Interviewer: Which surface of the target does this nanobody cover?

Designer: The target is RelE, a bacterial addiction module toxin. The binder covers two helical stretches, both carrying charged side chains, and a largely hydrophobic patch of strand and loop residues. All structures and binding outcomes here are predicted rather than measured.

Interviewer: The target sequence is: MQTVIETEEYLKDAKRVGLSEQERMSIVEYFARHPDAGDEIQGTGGARKVRFAGKGKGKRGGYRVITFFSGTDIPVFLLNVFAKNERIDLSQAERNELKVILGTLAAAYRRKRAR

The starting nanobody, our first baseline, is: EVQLQASGGGLVQAGGSLRLSCAASGRTSSIALVAWFRQAPGKEREFVTAIHLKLGILSYTDSVKGRFTISRDNAKNTVYLEMNSLKPEDTAVYYCATSEIFPVLRSTYERFMDYWGQGTQVTVSS

Numbering runs sequentially along each chain, with no antibody scheme. In the binder's CDR3 loop, I101 rests against target E8 and E9, while R111 forms a salt bridge with target D13 and lies against the like-charged R16. Is I101->Y/R111->S likely to hurt the interaction?

Designer: Yes, it is predicted to hurt badly, and no reliable complex emerges. Losing the salt bridge is a plausible cause, but the two substitutions cannot be separated here.

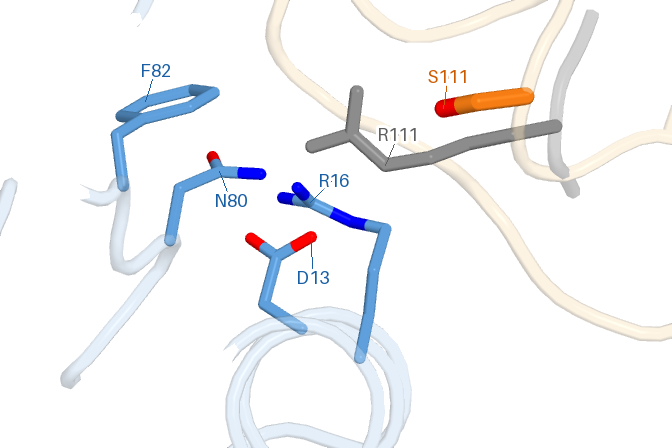
R111->S near target D13, R16, N80 and F82, with the old side chain gray, the new one orange and target residues blue. In every panel, a dashed line is a polar contact in that particular model; the text goes by what most predictions agree on, which may be fewer bonds.

Interviewer: Binder F112 sits against target E9 and K12. Would F112->H leave binding unaffected?

Designer: No, predicted binding rises, and this becomes the baseline. Histidine keeps both contacts and adds a hydrogen bond to target D13, while binder T108 and the V104 backbone gain hydrogen bonds to target E9. A polar ring seems to suit these charged neighbors.

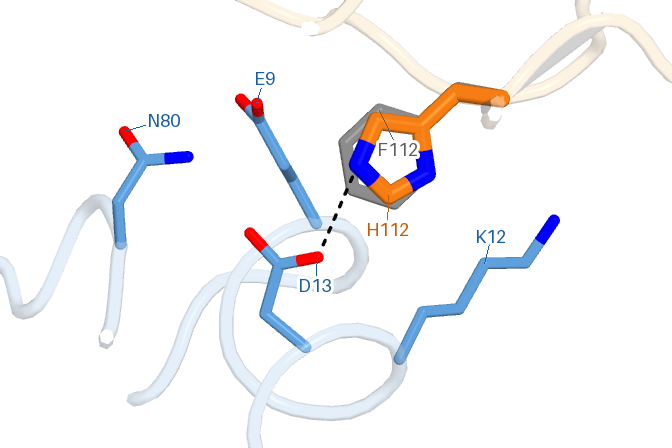
F112->H beside target E9, K12, D13 and N80.

Interviewer: Binder I101 now touches target E8, E9 and K12. Is I101->V better, worse or the same?

Designer: Worse, by prediction. Valine still reaches E8 and K12 but loses E9, which suggests that contact with this glutamate is worth keeping.

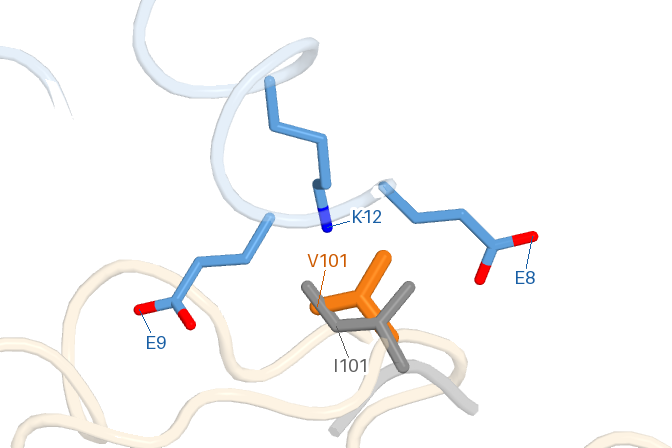
I101->V beside target E8, E9 and K12.

Interviewer: Binder L105 nestles among target N80, F82, L90 and L98, and binder Y109 grazes target I101. Can L105->I/Y109->S out-bind the baseline?

Designer: No, it is predicted to fall far short, with no dependable placement on the target. Isoleucine branches nearer the backbone than leucine and may fit the hydrophobic patch poorly, though removing the tyrosine could also matter.

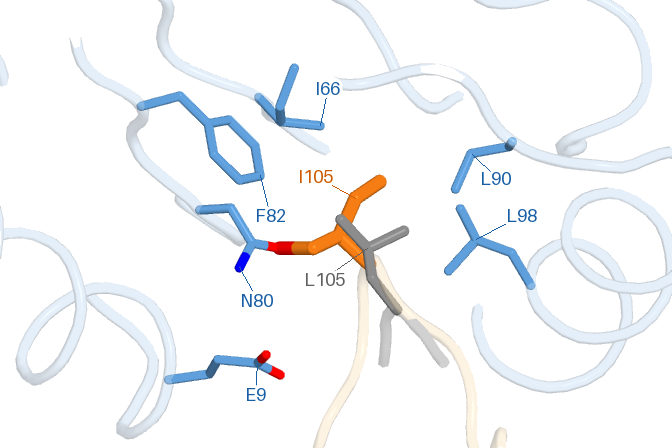
L105->I with target I66, N80, F82, L90 and L98.

Interviewer: Binder S107 only brushes target E94, while H112 contacts target E9, K12 and D13. Is binding gained or reduced with S107->Y/H112->Y?

Designer: Sharply reduced, in the prediction. Y112 keeps the histidine's contacts and Y107 reaches target I88. However, binder R111 loses its salt bridge to target D13, and binder R106 its packing against target E94. The added bulk may displace the loop.

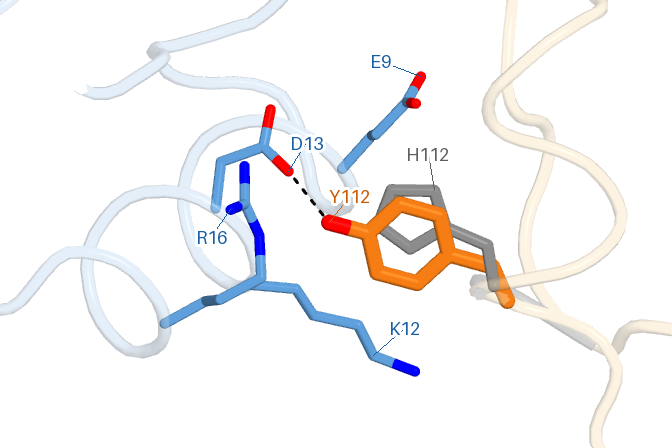
H112->Y beside target E9, K12, D13 and R16.

Interviewer: Binder R106 lies along target E94 and forms salt bridges with both E94 and E97. Does R106->Y outperform the baseline?

Designer: No, it is predicted to underperform severely, and its binding position is uncertain. A bulky, neutral ring probably cannot serve these two glutamates as a flexible, positive arginine does.

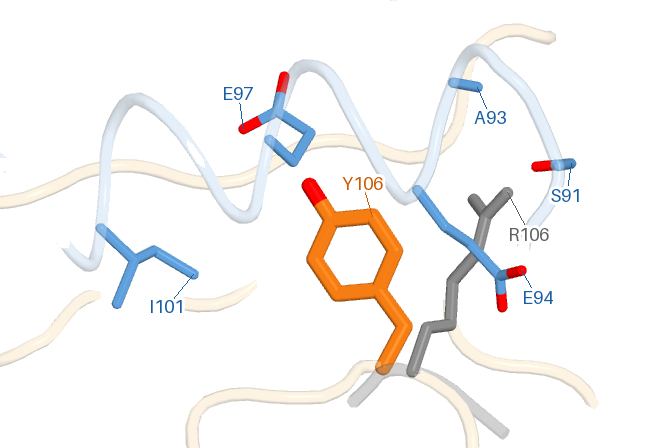
R106->Y near target S91, A93, E94, E97 and I101.

Interviewer: Binder E100 has no lasting target contact. V104 packs against target L79, L98 and I101, and its backbone bonds to target E9. Is E100->N/V104->T likely to hurt?

Designer: No, the modelled interaction stays about the same, so the baseline stands. N100 also lacks a steady partner. T104 keeps the backbone bond and trades the hydrophobic contacts for another hydrogen bond to E9, which may offset the loss.

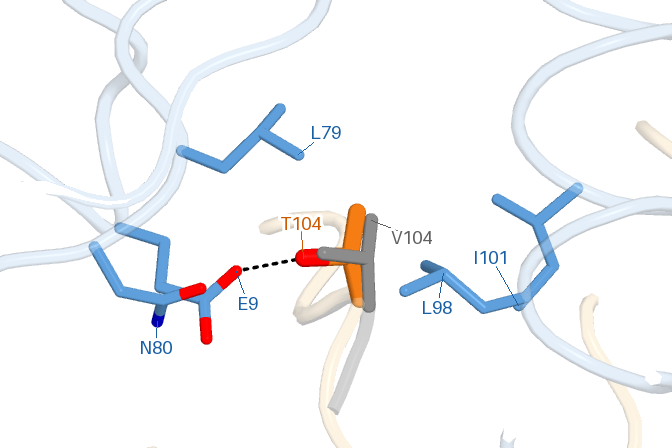
V104->T among target E9, L79, N80, L98 and I101.

Interviewer: Binder S107 skims target E94, and R111 pairs with target D13 alongside R16. Would S107->E/R111->N leave binding unaffected?

Designer: No, computed binding drops steeply. E107 meets target I88, D89 and L90 and bonds to the D89 backbone, but brings negative charge near E94. N111 loses the salt bridge and hardly reaches R16, and binder L105 loses target L90. The new contacts apparently cannot repay those costs.

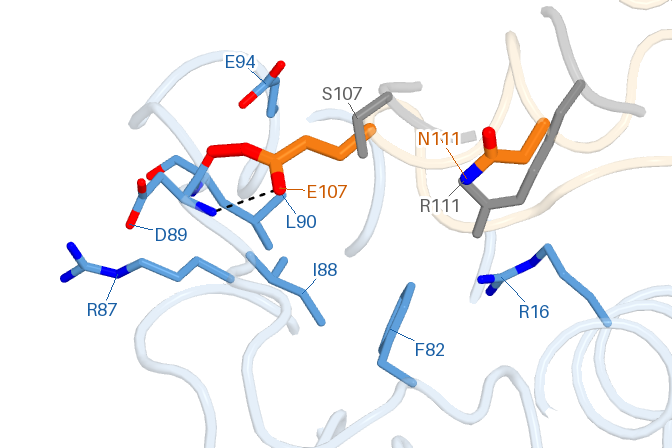
S107->E/R111->N with target R16, I88, D89, L90 and E94.

Interviewer: Binder P103 leans on target E9, and L105 covers the patch around target F82 and L98. Is P103->A/L105->V better, worse or the same?

Designer: Far worse in the prediction, with no trustworthy bound arrangement. Valine may be too short for the patch, and replacing proline may loosen the loop. Either could be responsible.

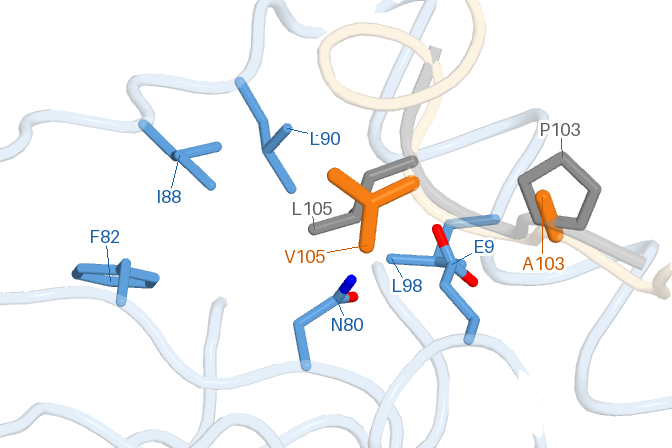
P103->A/L105->V with target E9, N80, F82, L90 and L98.

Interviewer: R111->H changes only the binder arginine that meets target D13 and R16. Can it out-bind the baseline?

Designer: No, it is expected to fall far short, and no convincing complex forms. This isolates the position. Histidine is shorter and mostly uncharged, so the arginine's reach and charge toward D13 probably matter despite the nearby R16.

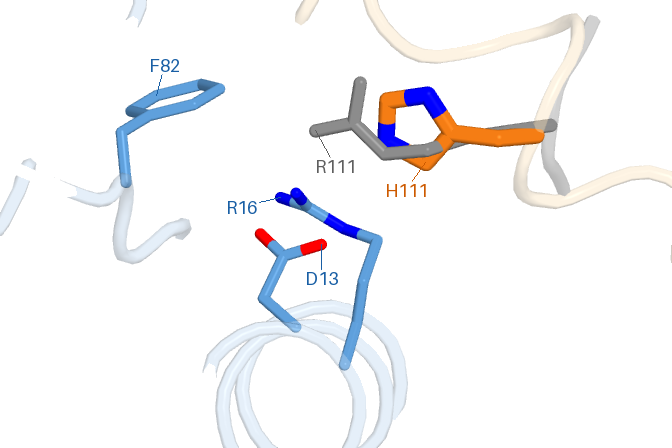
R111->H near target D13, R16 and F82.

Interviewer: Binder V104 touches target L79, L98 and I101, and R106 pairs with target E94 and E97. Is binding gained or reduced with V104->M/R106->H?

Designer: Neither; predicted binding is about level, and the baseline stays. M104 loses L79, and binder L105 loses target L98. H106 still lies against E94, bonds to it through the binder backbone, and hydrogen-bonds to E97. Those bonds may stand in for the salt bridges.

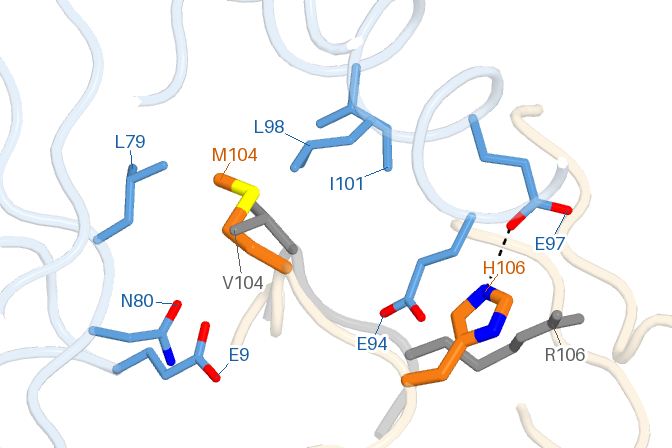
V104->M/R106->H with target L79, E94, E97, L98 and I101.

Interviewer: In CDR2, binder L55 rests on target T104. H112 touches target E9 and K12 and bonds to D13. Does L55->F/H112->F outperform the baseline?

Designer: Yes, it is predicted to, and both substitutions carry forward. F55 keeps T104, which binder I57 now touches too. F112 retains its packing, although the D13 bond and binder T108's bond to target E9 disappear. This variant differs from the start only by F55, so the larger ring likely improves how CDR2 sits on the helix.

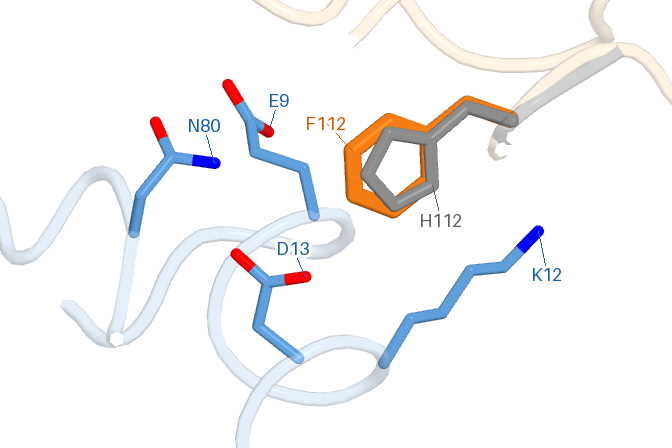
H112->F beside target E9, K12, D13 and N80.

Interviewer: Binder F102 makes only glancing contact with target E9. Is F102->Y likely to hurt?

Designer: Yes, the predicted harm is large. Y102 settles against target I101, and the contacts do not explain why one added hydroxyl costs so much.

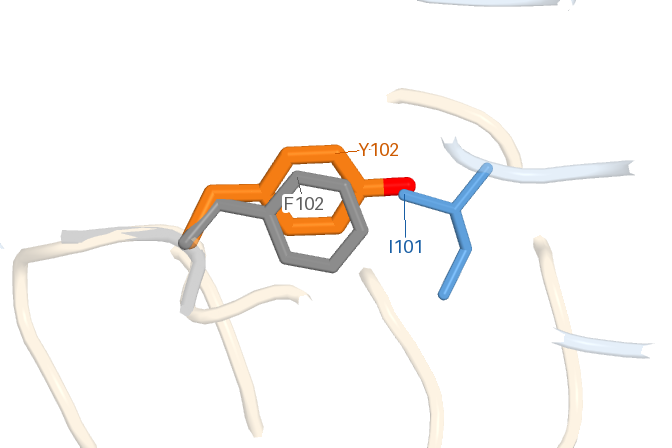
Binder F102->Y beside target I101.

Interviewer: Binder F55 lies on target T104, and F112 on target E9 and K12. Would F55->L/F112->M leave binding unaffected?

Designer: No, modelled binding drops. M112 keeps both contacts and binder T108 regains its bond to target E9. But L55 only skims target I101 and T104, and binder I57 loses T104. That fits a benefit from F55, though methionine may share the blame.

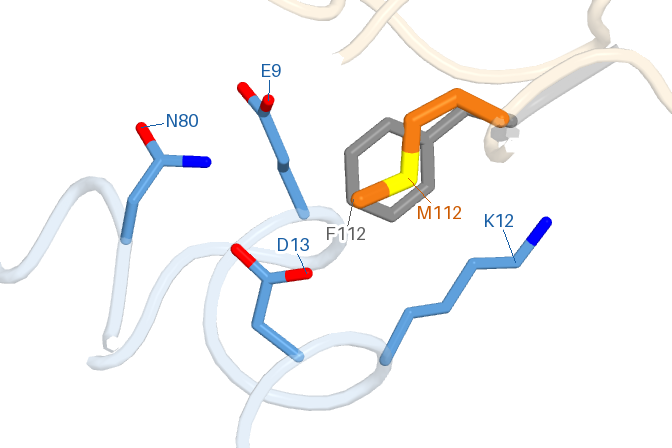
F112->M beside target E9, K12, D13 and N80.

Interviewer: Binder R111 still bridges to target D13 and presses against R16. Is R111->L better, worse or the same?

Designer: Much worse, as computed. Leucine scarcely meets R16 and cannot pair with D13. Relieving the repulsion between arginines seems to be worth far less than the contacts given up.

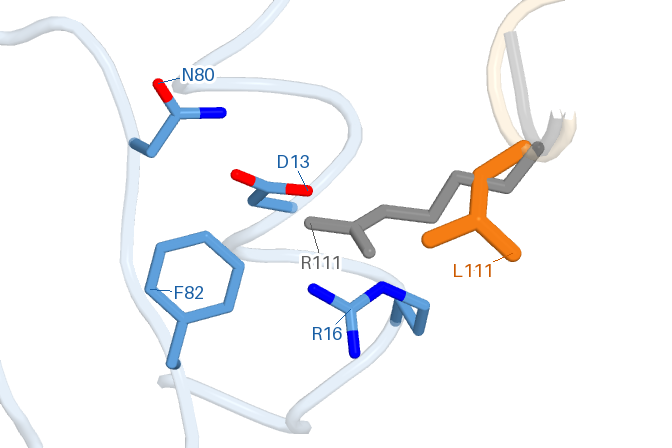
R111->L near target D13, R16, N80 and F82.

Interviewer: Binder S59 hydrogen-bonds to target E97, and L105 contacts target N80, F82, L90 and L98. Can S59->H/L105->N out-bind the baseline?

Designer: No, the prediction puts it far behind, without a clear binding position. A polar amide is probably ill suited to the hydrophobic patch, and histidine may disrupt the bond to E97. Their shares are unknown.

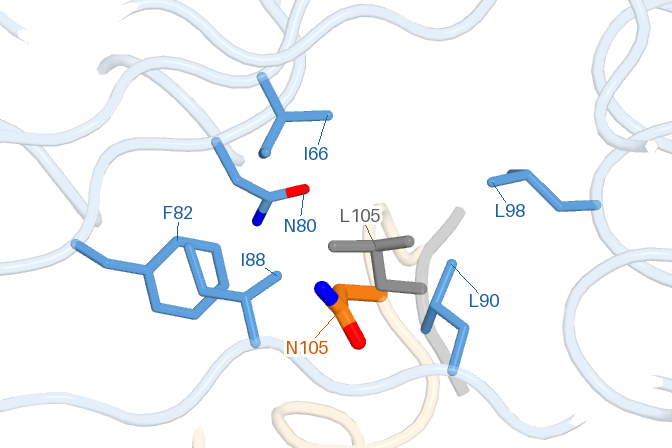
L105->N, drawn on the baseline's pose, with target I66, N80, F82, L90 and L98.

Interviewer: S59->Y replaces just the binder serine that bonds to target E97. Is binding gained or reduced?

Designer: Greatly reduced, by prediction, and the binder cannot be placed reliably. Tyrosine also has a hydroxyl, but at the end of a large ring, so this site probably needs something small.

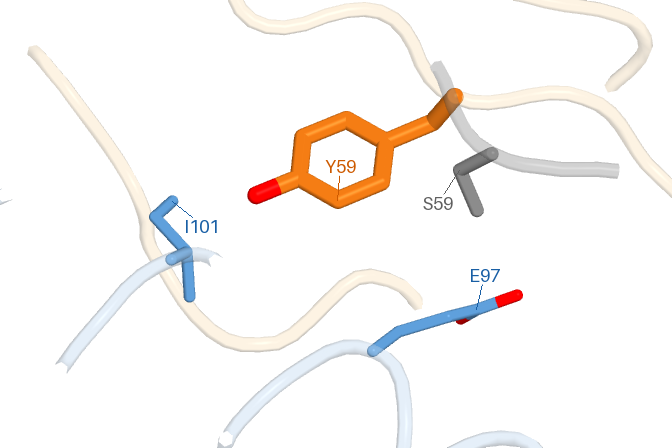
S59->Y near target E97 and I101.

Interviewer: Binder E100 still has no steady partner, and binder I101 touches target E8, E9 and K12. Does E100->T/I101->T outperform the baseline?

Designer: Yes, it is predicted to bind better and becomes the baseline. T100 makes no lasting contact. T101 gives up K12, keeps E8 and E9, and hydrogen-bonds to E9, as the backbone of binder F102 now does. Binder R106 loses its salt bridge to target E94. The bonds to E9 may explain the gain, but neither substitution appears alone.

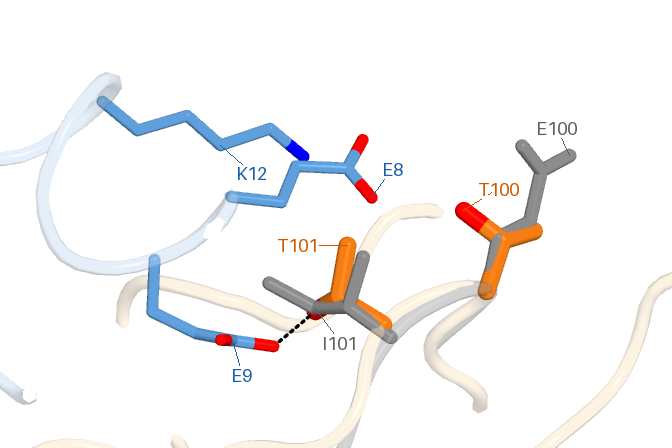
E100->T/I101->T with target E8, E9 and K12.

Interviewer: Which design is best overall?

Designer: That one. It carries L55->F/E100->T/I101->T and is predicted to bind far better than the start, with a confidently modelled interface. Its sequence is: EVQLQASGGGLVQAGGSLRLSCAASGRTSSIALVAWFRQAPGKEREFVTAIHLKFGILSYTDSVKGRFTISRDNAKNTVYLEMNSLKPEDTAVYYCATSTTFPVLRSTYERFMDYWGQGTQVTVSS

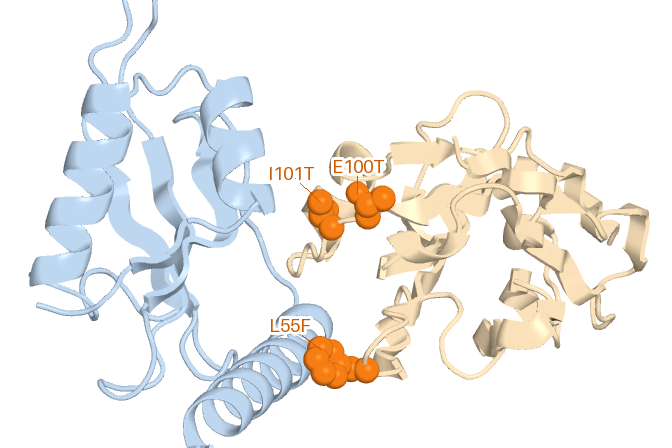
The whole final complex, with the target pale blue, the binder pale orange and side chains that differ from the start as orange spheres.

Interviewer: So what does this target want from a binder?

Designer: The predictions favor a hydrophobic center flanked by polar partners. At the center, binder L105 covers target I66, N80, F82, L90 and L98, with binder V104 beside it. Every variant replacing that leucine fares far worse, though each carries another substitution. Position 104 looks more tolerant.

On one flank, they favor binder R111 for target D13, a residue at 101 that engages target E9, such as threonine alongside T100, and phenylalanine or histidine at 112. On the other, they favor small, polar S59 for target E97, a side chain at 106 that can pair with or hydrogen-bond to that glutamate, and aromatic F55 against target T104 and A108.

They argue against removing the binder's charge at 111, putting tyrosine at 59, 102 or 106, and, less certainly, enlarging S107.